# A Tyrosine, a Proline and Scattered Charge: Designing a Minibinder for a DUF2853 Protein

What stands out on this target? A tyrosine does. It follows the run glycine-proline-serine-isoleucine in a bacterial DUF2853 domain-containing protein, and it offers a binder both an aromatic ring and a polar hydroxyl. Lysines, an arginine and an aspartate lie around it, so the site mixes greasy and charged surface. The binder is a 77-residue minibinder: a short N-terminal loop, then two helices. Every structure and every effect on binding described here is computed from models, and none has been tested in the laboratory.

Target sequence: MSKFDEKVAAYKANMEKLGIAYDADKLVICTKACGPSIYNKDGETVSGSDQTELDRVKNNYLIKKLGLTESDDLDGIINHAIETMGKSNRNKYRAIFYYICSEKVGKFPA

Starting binder sequence: NEAEYFSAEDFEEEIRYIRRRRRQVRRTLRRMAREGVDSGEEEEELRELEELLVQLEESLAYIIRLYRELRAMLAQQ

Predicted starting complex, target first:
């Protein structure tokens, strides 16, 4: 089993713990969109209170990968993901954060 | 096989991000030193970032070698 497959398995388990229904193929797409940051403890998570981390989600995922613009409610999408995963959740995995954002707007990367 | 999932560009982007984080931690350490504040946690974070950069740079070098080898094989067709 590859390191990538191990990460996807861990993220599936976390989605199930959170009680969030998900499409496995779409979760794989979101995991790929994170890049090799998934192999770094700090890089694989998003702090909901760290604006630098939220700006990275906004710029690198919402704008760059999903093609959203300032006319979209980017902050609202990000706040939705924070609320869905739980404000006090210290293990907000980036792949799952991306997934929740994508389901909110109905767009996934190609 | 990580090359199946991530490109050299993906690793270059991550390296740039981690280098930016390292600069931020170094600035924080300099401020804490001036203020005389205990910085043990930040020193450990810096070590972790430096170790991660070594690993990412090695992964990038490996992917670049594989790409060069594939090009050489295809040129011999």
């Amino acid at each position: 089993m590859s390191k990538f497959d191990e990460k996807v398995a861990a993220y599936k388990a976390n989605m199930e713990k959170l009680g969030i229904a998900y499409d496995a193929d779409k979760l794989v797409i979101c995991t790929k969109a994170c890049g090799p940051s998934i192999y770094n403890k700090d890089g694989e998570t998003v702090s909901g209170s760290d604006q630098t981390e939220l700006d990275r989600v906004k710029n690198n995922y919402l704008i760059k990968k999903l093609g959203l613009t300032e006319s979209d409610d980017l902050d609202g999408i990000i706040n939705h993901a924070i609320e869905t995963m739980g404000k006090s959740n210290r293990n907000k995995y980036r792949a799952i954060f991306y997934y929740i954002c994508s389901e909110k707007v109905g767009k996934f990367p190609a | 096989n990580e090359a199946e999932y991530f490109s050299a560009e993906d690793f270059e982007e991550e390296i740039r991000y981690i280098r930016r984080r390292r600069r931020q931690v170094r600035r924080t350490l300099r401020r804490m030193a001036r203020e005389g504040v205990d910085s043990g946690e930040e020193e450990e974070e810096l070590r972790e970032l430096e170790e991660l950069l070594v690993q990412l740079e090695e992964s990038l070098a490996y992917i670049i070698r594989l790409y060069r080898e594939l090009r050489a094989m295809l040129a011999q067709q």

The tyrosine is the target's Y39, and the proline is its P36. In the starting model, the binder's E2 and F6 both reach Y39 from the loop, while F11 and E14 on helix 1 and L56 on helix 2 lie against P36. This starting design is the first template. A variant replaces it only if it ranks higher.

## The N-terminal loop and its helical neighbors

What happens with F6->P/L52->D, one substitution in the loop and one on helix 2?

The variant ranks far lower, and the template stays. In the template, the binder's F6 nestles among the target's F4, K32, G35, P36, I38 and Y39, while L52 rests against N40. The variant gives no pose reliable enough to show what replaces those contacts. Proline has no aromatic ring to fill the space F6 occupies, which may be part of the cost, but the two substitutions cannot be separated here.

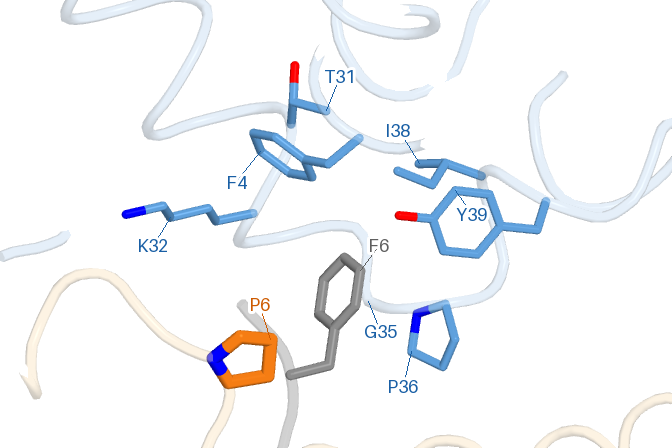
The F6->P substitution laid onto the earlier design's pose, with the old side chain gray, the new one orange and target residues including F4, P36 and Y39 blue. Throughout, dashed lines are the polar contacts of just the one model drawn; only those that persist from model to model count as bonds in the text.

What does E2->K/E13->N/L52->K do, with changes in the loop and on both helices?

Predicted affinity is lower, so the template is unchanged. The binder's E2 hydrogen-bonds to the target's Y39 and lies against it, E13 forms a salt bridge with K64, and L52 touches N40. The variant's own contacts cannot be read with any trust. Two acidic side chains disappear at once from a binder that faces several target lysines, which plausibly hurts, though no single substitution can be blamed.

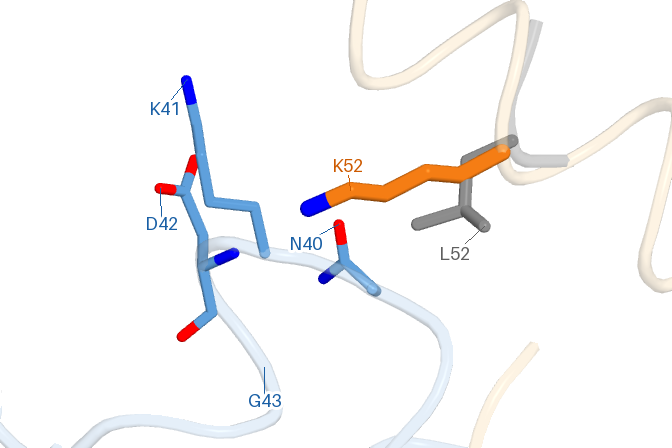
The L52->K substitution laid onto the earlier design's pose, near target residues N40, K41 and D42.

## Helix 1 over P36

Does it matter if D10, near the start of helix 1, becomes slightly longer through D10->E?

It does: this variant ranks higher and becomes the template. The binder's D10 only grazes the target's P36, whereas E10 settles against it. Glutamate keeps the negative charge and adds one carbon of length, which probably explains the better reach. Other contacts move too. E2 gains a hydrogen bond to the backbone of K3, I18 meets N40, and E48 pairs with K41. In exchange, E13 loses its salt bridge with K64, E14 loses its own with R56, and Y17 no longer rests firmly on R56.

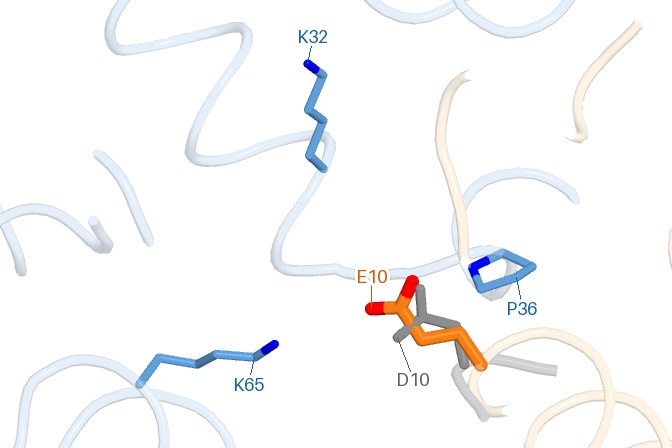
The D10->E substitution beside target residues K32, P36 and K65.

How does the new template take F11->Y/Q55->N/I64->T, one change on helix 1 and two on helix 2?

This variant ranks far lower and is not carried forward. The binder's residue 11 lies against the target's P36 as either phenylalanine or tyrosine. Q55 hydrogen-bonds to K3, but N55 makes no lasting contact, perhaps because asparagine is shorter. In the loop, E2 loses its hydrogen bond to Y39 and leans on S2 instead. Residue 64 has no steady target contact before or after, so the contacts say nothing about its share of this large drop.

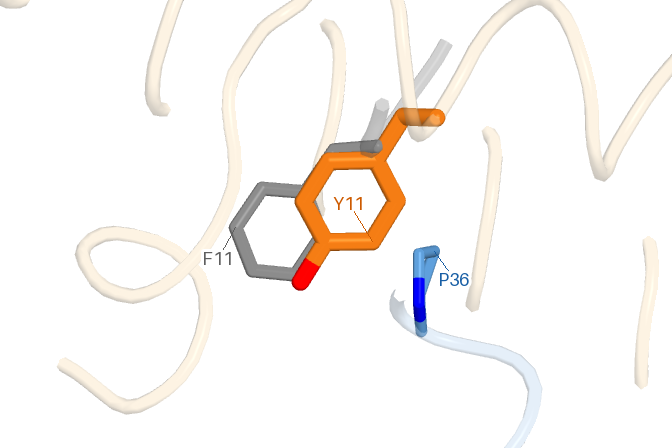
The F11->Y substitution in this three-substitution variant, beside target residue P36.

And E10->V/Y17->Q/E48->M, which alters two positions on helix 1 and one on helix 2?

Predicted affinity is far lower, and the template holds its place. Before the change, the binder's E10 covers the target's P36, Y17 makes slight contact with N40 and R56, and E48 forms a salt bridge with K41. Afterward, the model offers no dependable view of the interface. Two negative charges give way to neutral side chains, a likely handicap near K41, but the three effects remain tangled.

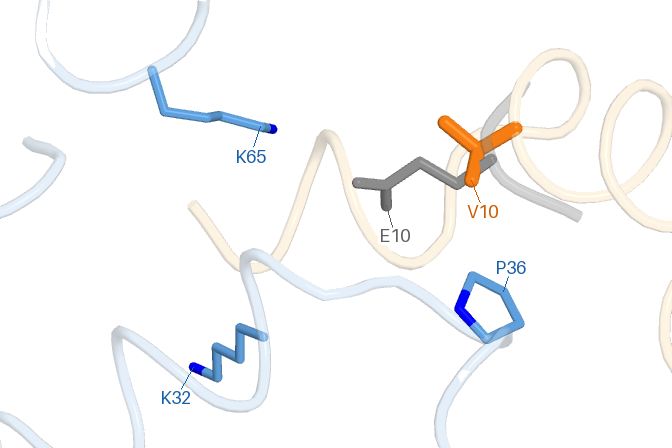
The E10->V substitution laid onto the earlier design's pose, near target residues K32, P36 and K65.

## Around K3, F4 and R56

Can the acidic loop residue be shortened while both helices also change, as in E2->D/E14->K/Q55->W?

The variant ranks far lower, leaving the template as it was. The binder's E2 is busy here: its side chain hydrogen-bonds to the backbone of the target's K3 and F4 and to Y39, and it also lies against K3 and Y39. E14 covers P36 and S37, and Q55 hydrogen-bonds to K3. None of these contacts can be followed into the variant, whose pose is uncertain. Aspartate has the same charge as glutamate but less reach, so it may not manage all of E2's contacts. How much each substitution contributes is unknown.

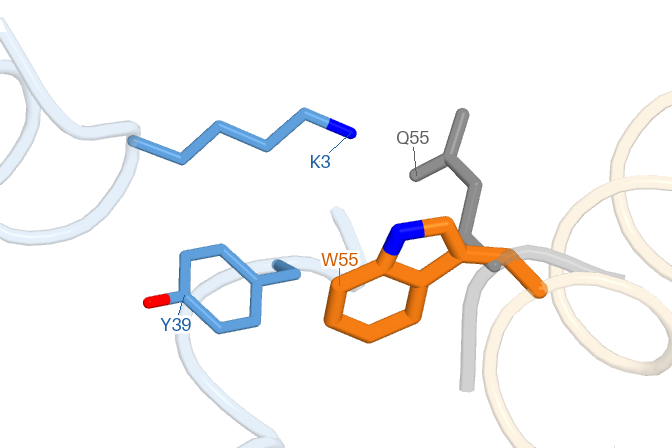
The Q55->W substitution laid onto the earlier design's pose, near target residues K3 and Y39.

What follows from Y5->K/L46->V, a loop residue beside F4 and a helix 2 residue with no steady target contact?

Predicted affinity is far higher, and the variant becomes the template. Locally, little seems to change: the binder's residue 5 lies against the target's F4 as tyrosine or lysine, and residue 46 still has no lasting contact. The larger difference is a shift of the whole pose. E10 now forms a salt bridge with K65, E13 forms one with R56, and E14 hydrogen-bonds to N40. E45 also moves away from the like-charged D42. The costs are E48's salt bridge with K41 and L52's contact with Y39. The new pairings of opposite charge probably help, but the gain belongs to the pair of substitutions, not to either one.

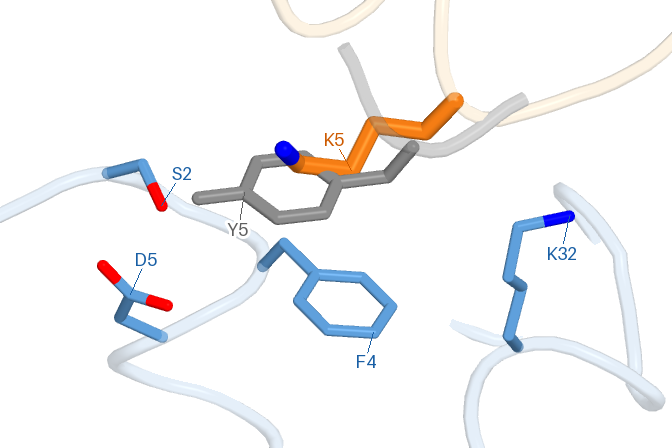
The Y5->K substitution near target residues S2, F4 and K32.

Is the charge of E14, on helix 1, important by itself? E14->K puts the question directly.

The variant ranks far lower, so the template remains. In the template, the binder's E14 lies over the target's P36 and S37, hydrogen-bonds to N40 and forms a salt bridge with R56. Lysine reverses the charge, and repulsion from the positively charged R56 is a likely reason for the loss. The variant's pose is too uncertain to show where K14 goes, but this time only one substitution is involved.

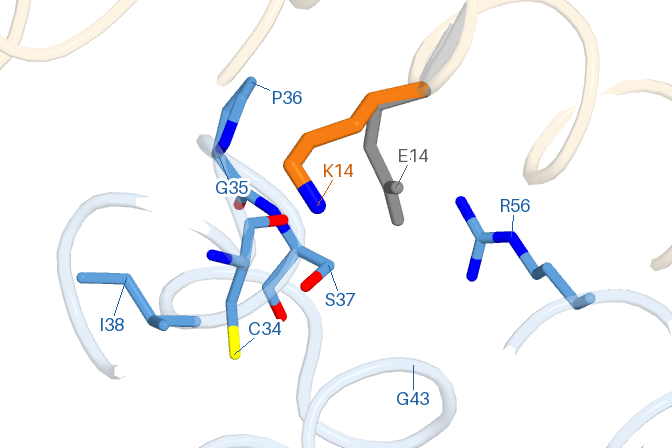
The E14->K substitution laid onto the earlier design's pose, near target residues P36, S37 and R56.

Could a flexible, greasy side chain stand in for the loop's phenylalanine, with a second change on helix 1, as in F6->M/E13->L?

Predicted affinity is far lower, and nothing is carried forward. The binder's M6 still meets the target's F4, G35, P36, I38 and Y39, but it loses K32. L13 has no steady contact where E13 had a salt bridge with R56. E2 also loses its hydrogen bonds to the backbone of K3 and F4, along with its contact with K3. Methionine is hydrophobic but not aromatic, so it may be a poorer fit for this pocket. The E13 change could contribute as well.

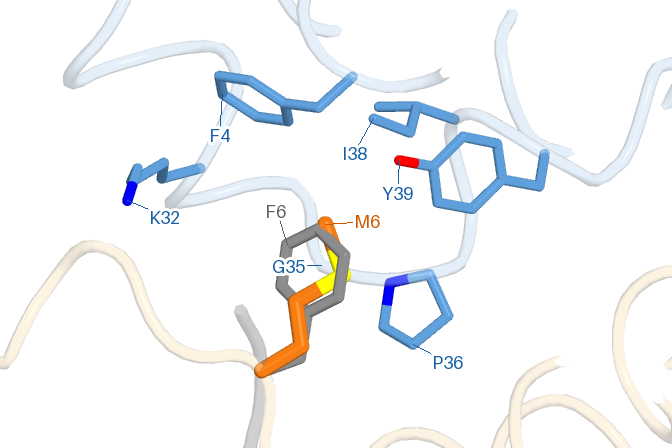
The F6->M substitution among target residues F4, K32, P36 and Y39.

## Helix 2 and the far side of Y39

What does F11->Y do at P36 when it is the only substitution?

It ranks level with the template, which therefore stays. The binder's residue 11 keeps its place against the target's P36, as expected if the aromatic ring does most of the work. Elsewhere, S59 gains a hydrogen bond to the backbone of Y39, while E13 loses its salt bridge with R56.

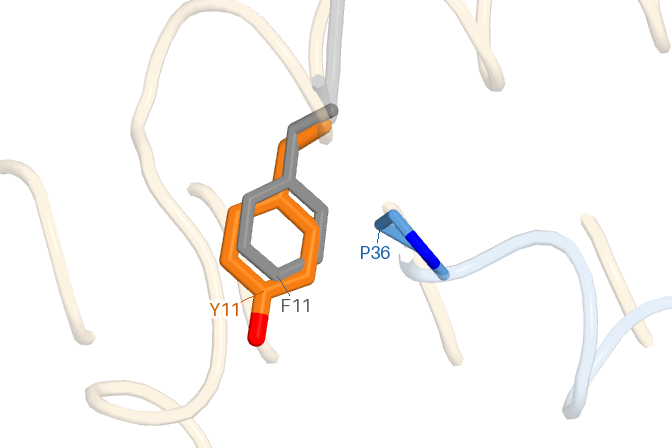
The F11->Y substitution alone, beside target residue P36.

How does helix 2 respond to L52->V/Q55->N?

There is no meaningful difference in predicted affinity, and the template is kept. The binder's L52 lies against the target's D42, while the smaller V52 makes only slight contact there. Residue 55 goes the other way: Q55 brushes K41, but N55 sits firmly against it. E58 also gains a salt bridge with K41. Valine is still hydrophobic, which may help limit the cost of its smaller size.

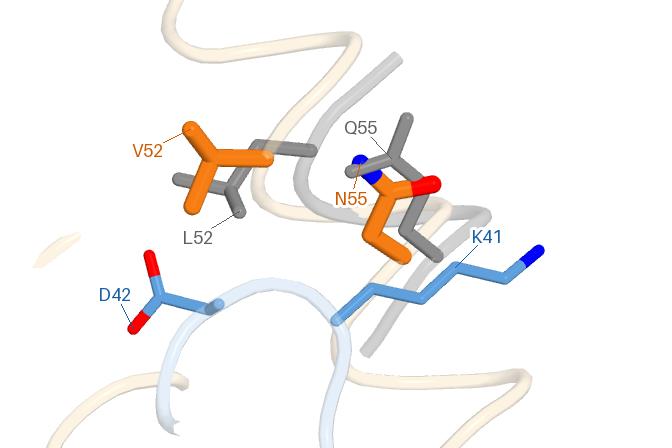
The L52->V and Q55->N substitutions near target residues K41 and D42.

Will Y39 accept a charged partner from helix 2, through L66->E?

The variant ranks lower, and the template stays. The binder's L66 lies against the target's Y39, but E66 makes no steady contact. A charged side chain is probably a poor replacement for a greasy one beside an aromatic ring. E13 loses its salt bridge with R56 as well.

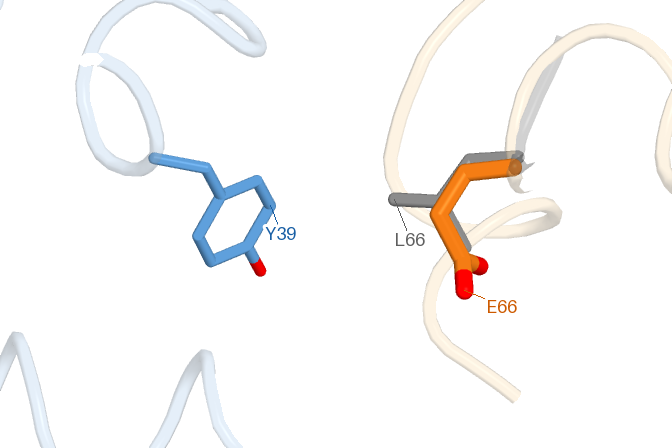
The L66->E substitution beside target residue Y39.

What does Q55->N do without the change at L52?

It ranks about even with the template, so nothing is replaced. The binder's N55 again sits against the target's K41, and E58 again forms its salt bridge there. Both side chains are polar amides, which may be why the exchange is so well tolerated. The double variant also ranks level, so adding L52->V has no visible effect.

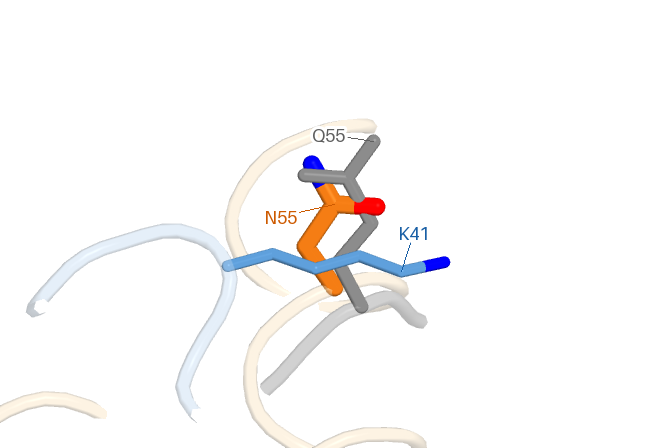
The Q55->N substitution alone, beside target residue K41.

Is avoiding charge at position 66 enough? L66->A tests a small, neutral side chain.

Predicted affinity is lower, and the template is retained. Like E66, the binder's A66 has no steady contact with the target's Y39, and E13 again loses its salt bridge with R56. Alanine carries no charge, so its small size is the likelier problem.

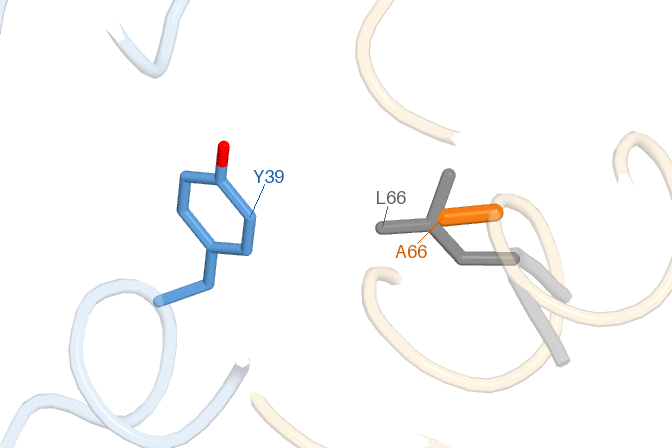
The L66->A substitution beside target residue Y39.

Can the loop's E2 be replaced by a greasy residue, as in E2->L?

This variant ranks lower and leaves the template in place. The binder's E2 hydrogen-bonds to the backbone of the target's K3 and F4 and to Y39, and it also lies against K3. L2 merely skims Y39. Leucine's side chain cannot form hydrogen bonds, which likely accounts for much of the loss. The salt bridge between E13 and R56 disappears too.

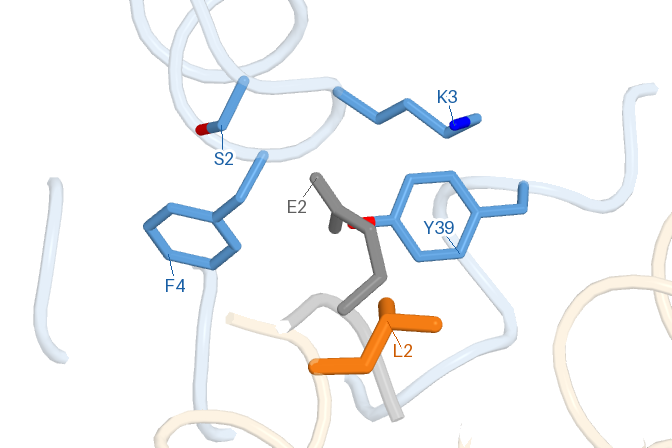
The E2->L substitution near target residues K3, F4 and Y39.

## R56 and K41 together

What if an acid faces R56 while two other positions change, in F11->Y/Y17->E/Q55->N?

The variant ranks higher and becomes the template. The binder's Y17 lies against the target's R56 and hydrogen-bonds to E53; E17 keeps the contact with R56 and adds a salt bridge. Y11 stays on P36, N55 sits against K41, and E58 pairs with K41, while E13 gives up its salt bridge with R56. F11->Y and Q55->N each rank level when tried alone, so Y17->E is the likeliest source of the gain, through its opposite charge to R56. It is never tried alone, however, so a joint effect remains possible.

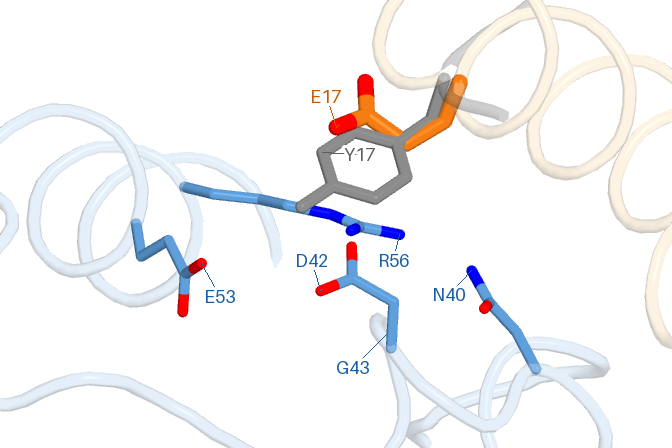
The Y17->E substitution near target residues E53 and R56.

This last variant is the overall best, and it ranks far higher than the starting design.

Final binder sequence: NEAEKFSAEEYEEEIREIRRRRRQVRRTLRRMAREGVDSGEEEEEVRELEELLVNLEESLAYIIRLYRELRAMLAQQ

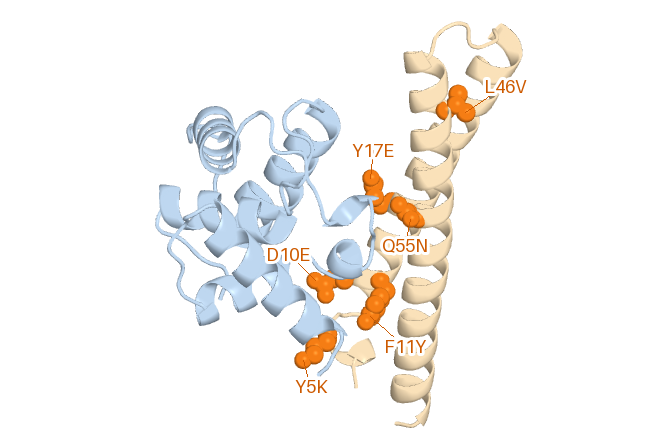
The whole final complex, with the target pale blue, the binder pale orange and the side chains that differ from the start shown as orange spheres.

## What this target wants from a binder

Which positions carry the interface? The predictions favor a glutamate at binder position 2, where it can hydrogen-bond to Y39 and to the backbone of K3 and F4. Leucine there ranks lower by itself; lysine and aspartate also do poorly, but only alongside other changes. At position 6, phenylalanine fits the pocket from F4 to Y39. Proline and methionine both appear in variants that rank far lower, again with partners.

What belongs over P36 and R56? An aromatic residue at position 11 suits P36, with phenylalanine and tyrosine about equal. Glutamate at position 10 reaches P36 better than aspartate. Position 14 calls for an acid, since lysine alone ranks far lower. Glutamate at 17 looks favorable beside R56, though its support comes from a combination.

And helix 2? Position 66 needs a bulky, greasy side chain against Y39, because both glutamate and alanine rank lower. Position 55 is forgiving between glutamine and asparagine, and valine appears tolerated at 52.

What should be avoided? Above all, positive charge facing R56, and small or charged side chains against Y39. Salt bridges at the edge deserve less weight when taken one at a time: the bridge between E13 and R56 is lost in variants that rank lower, level and higher alike.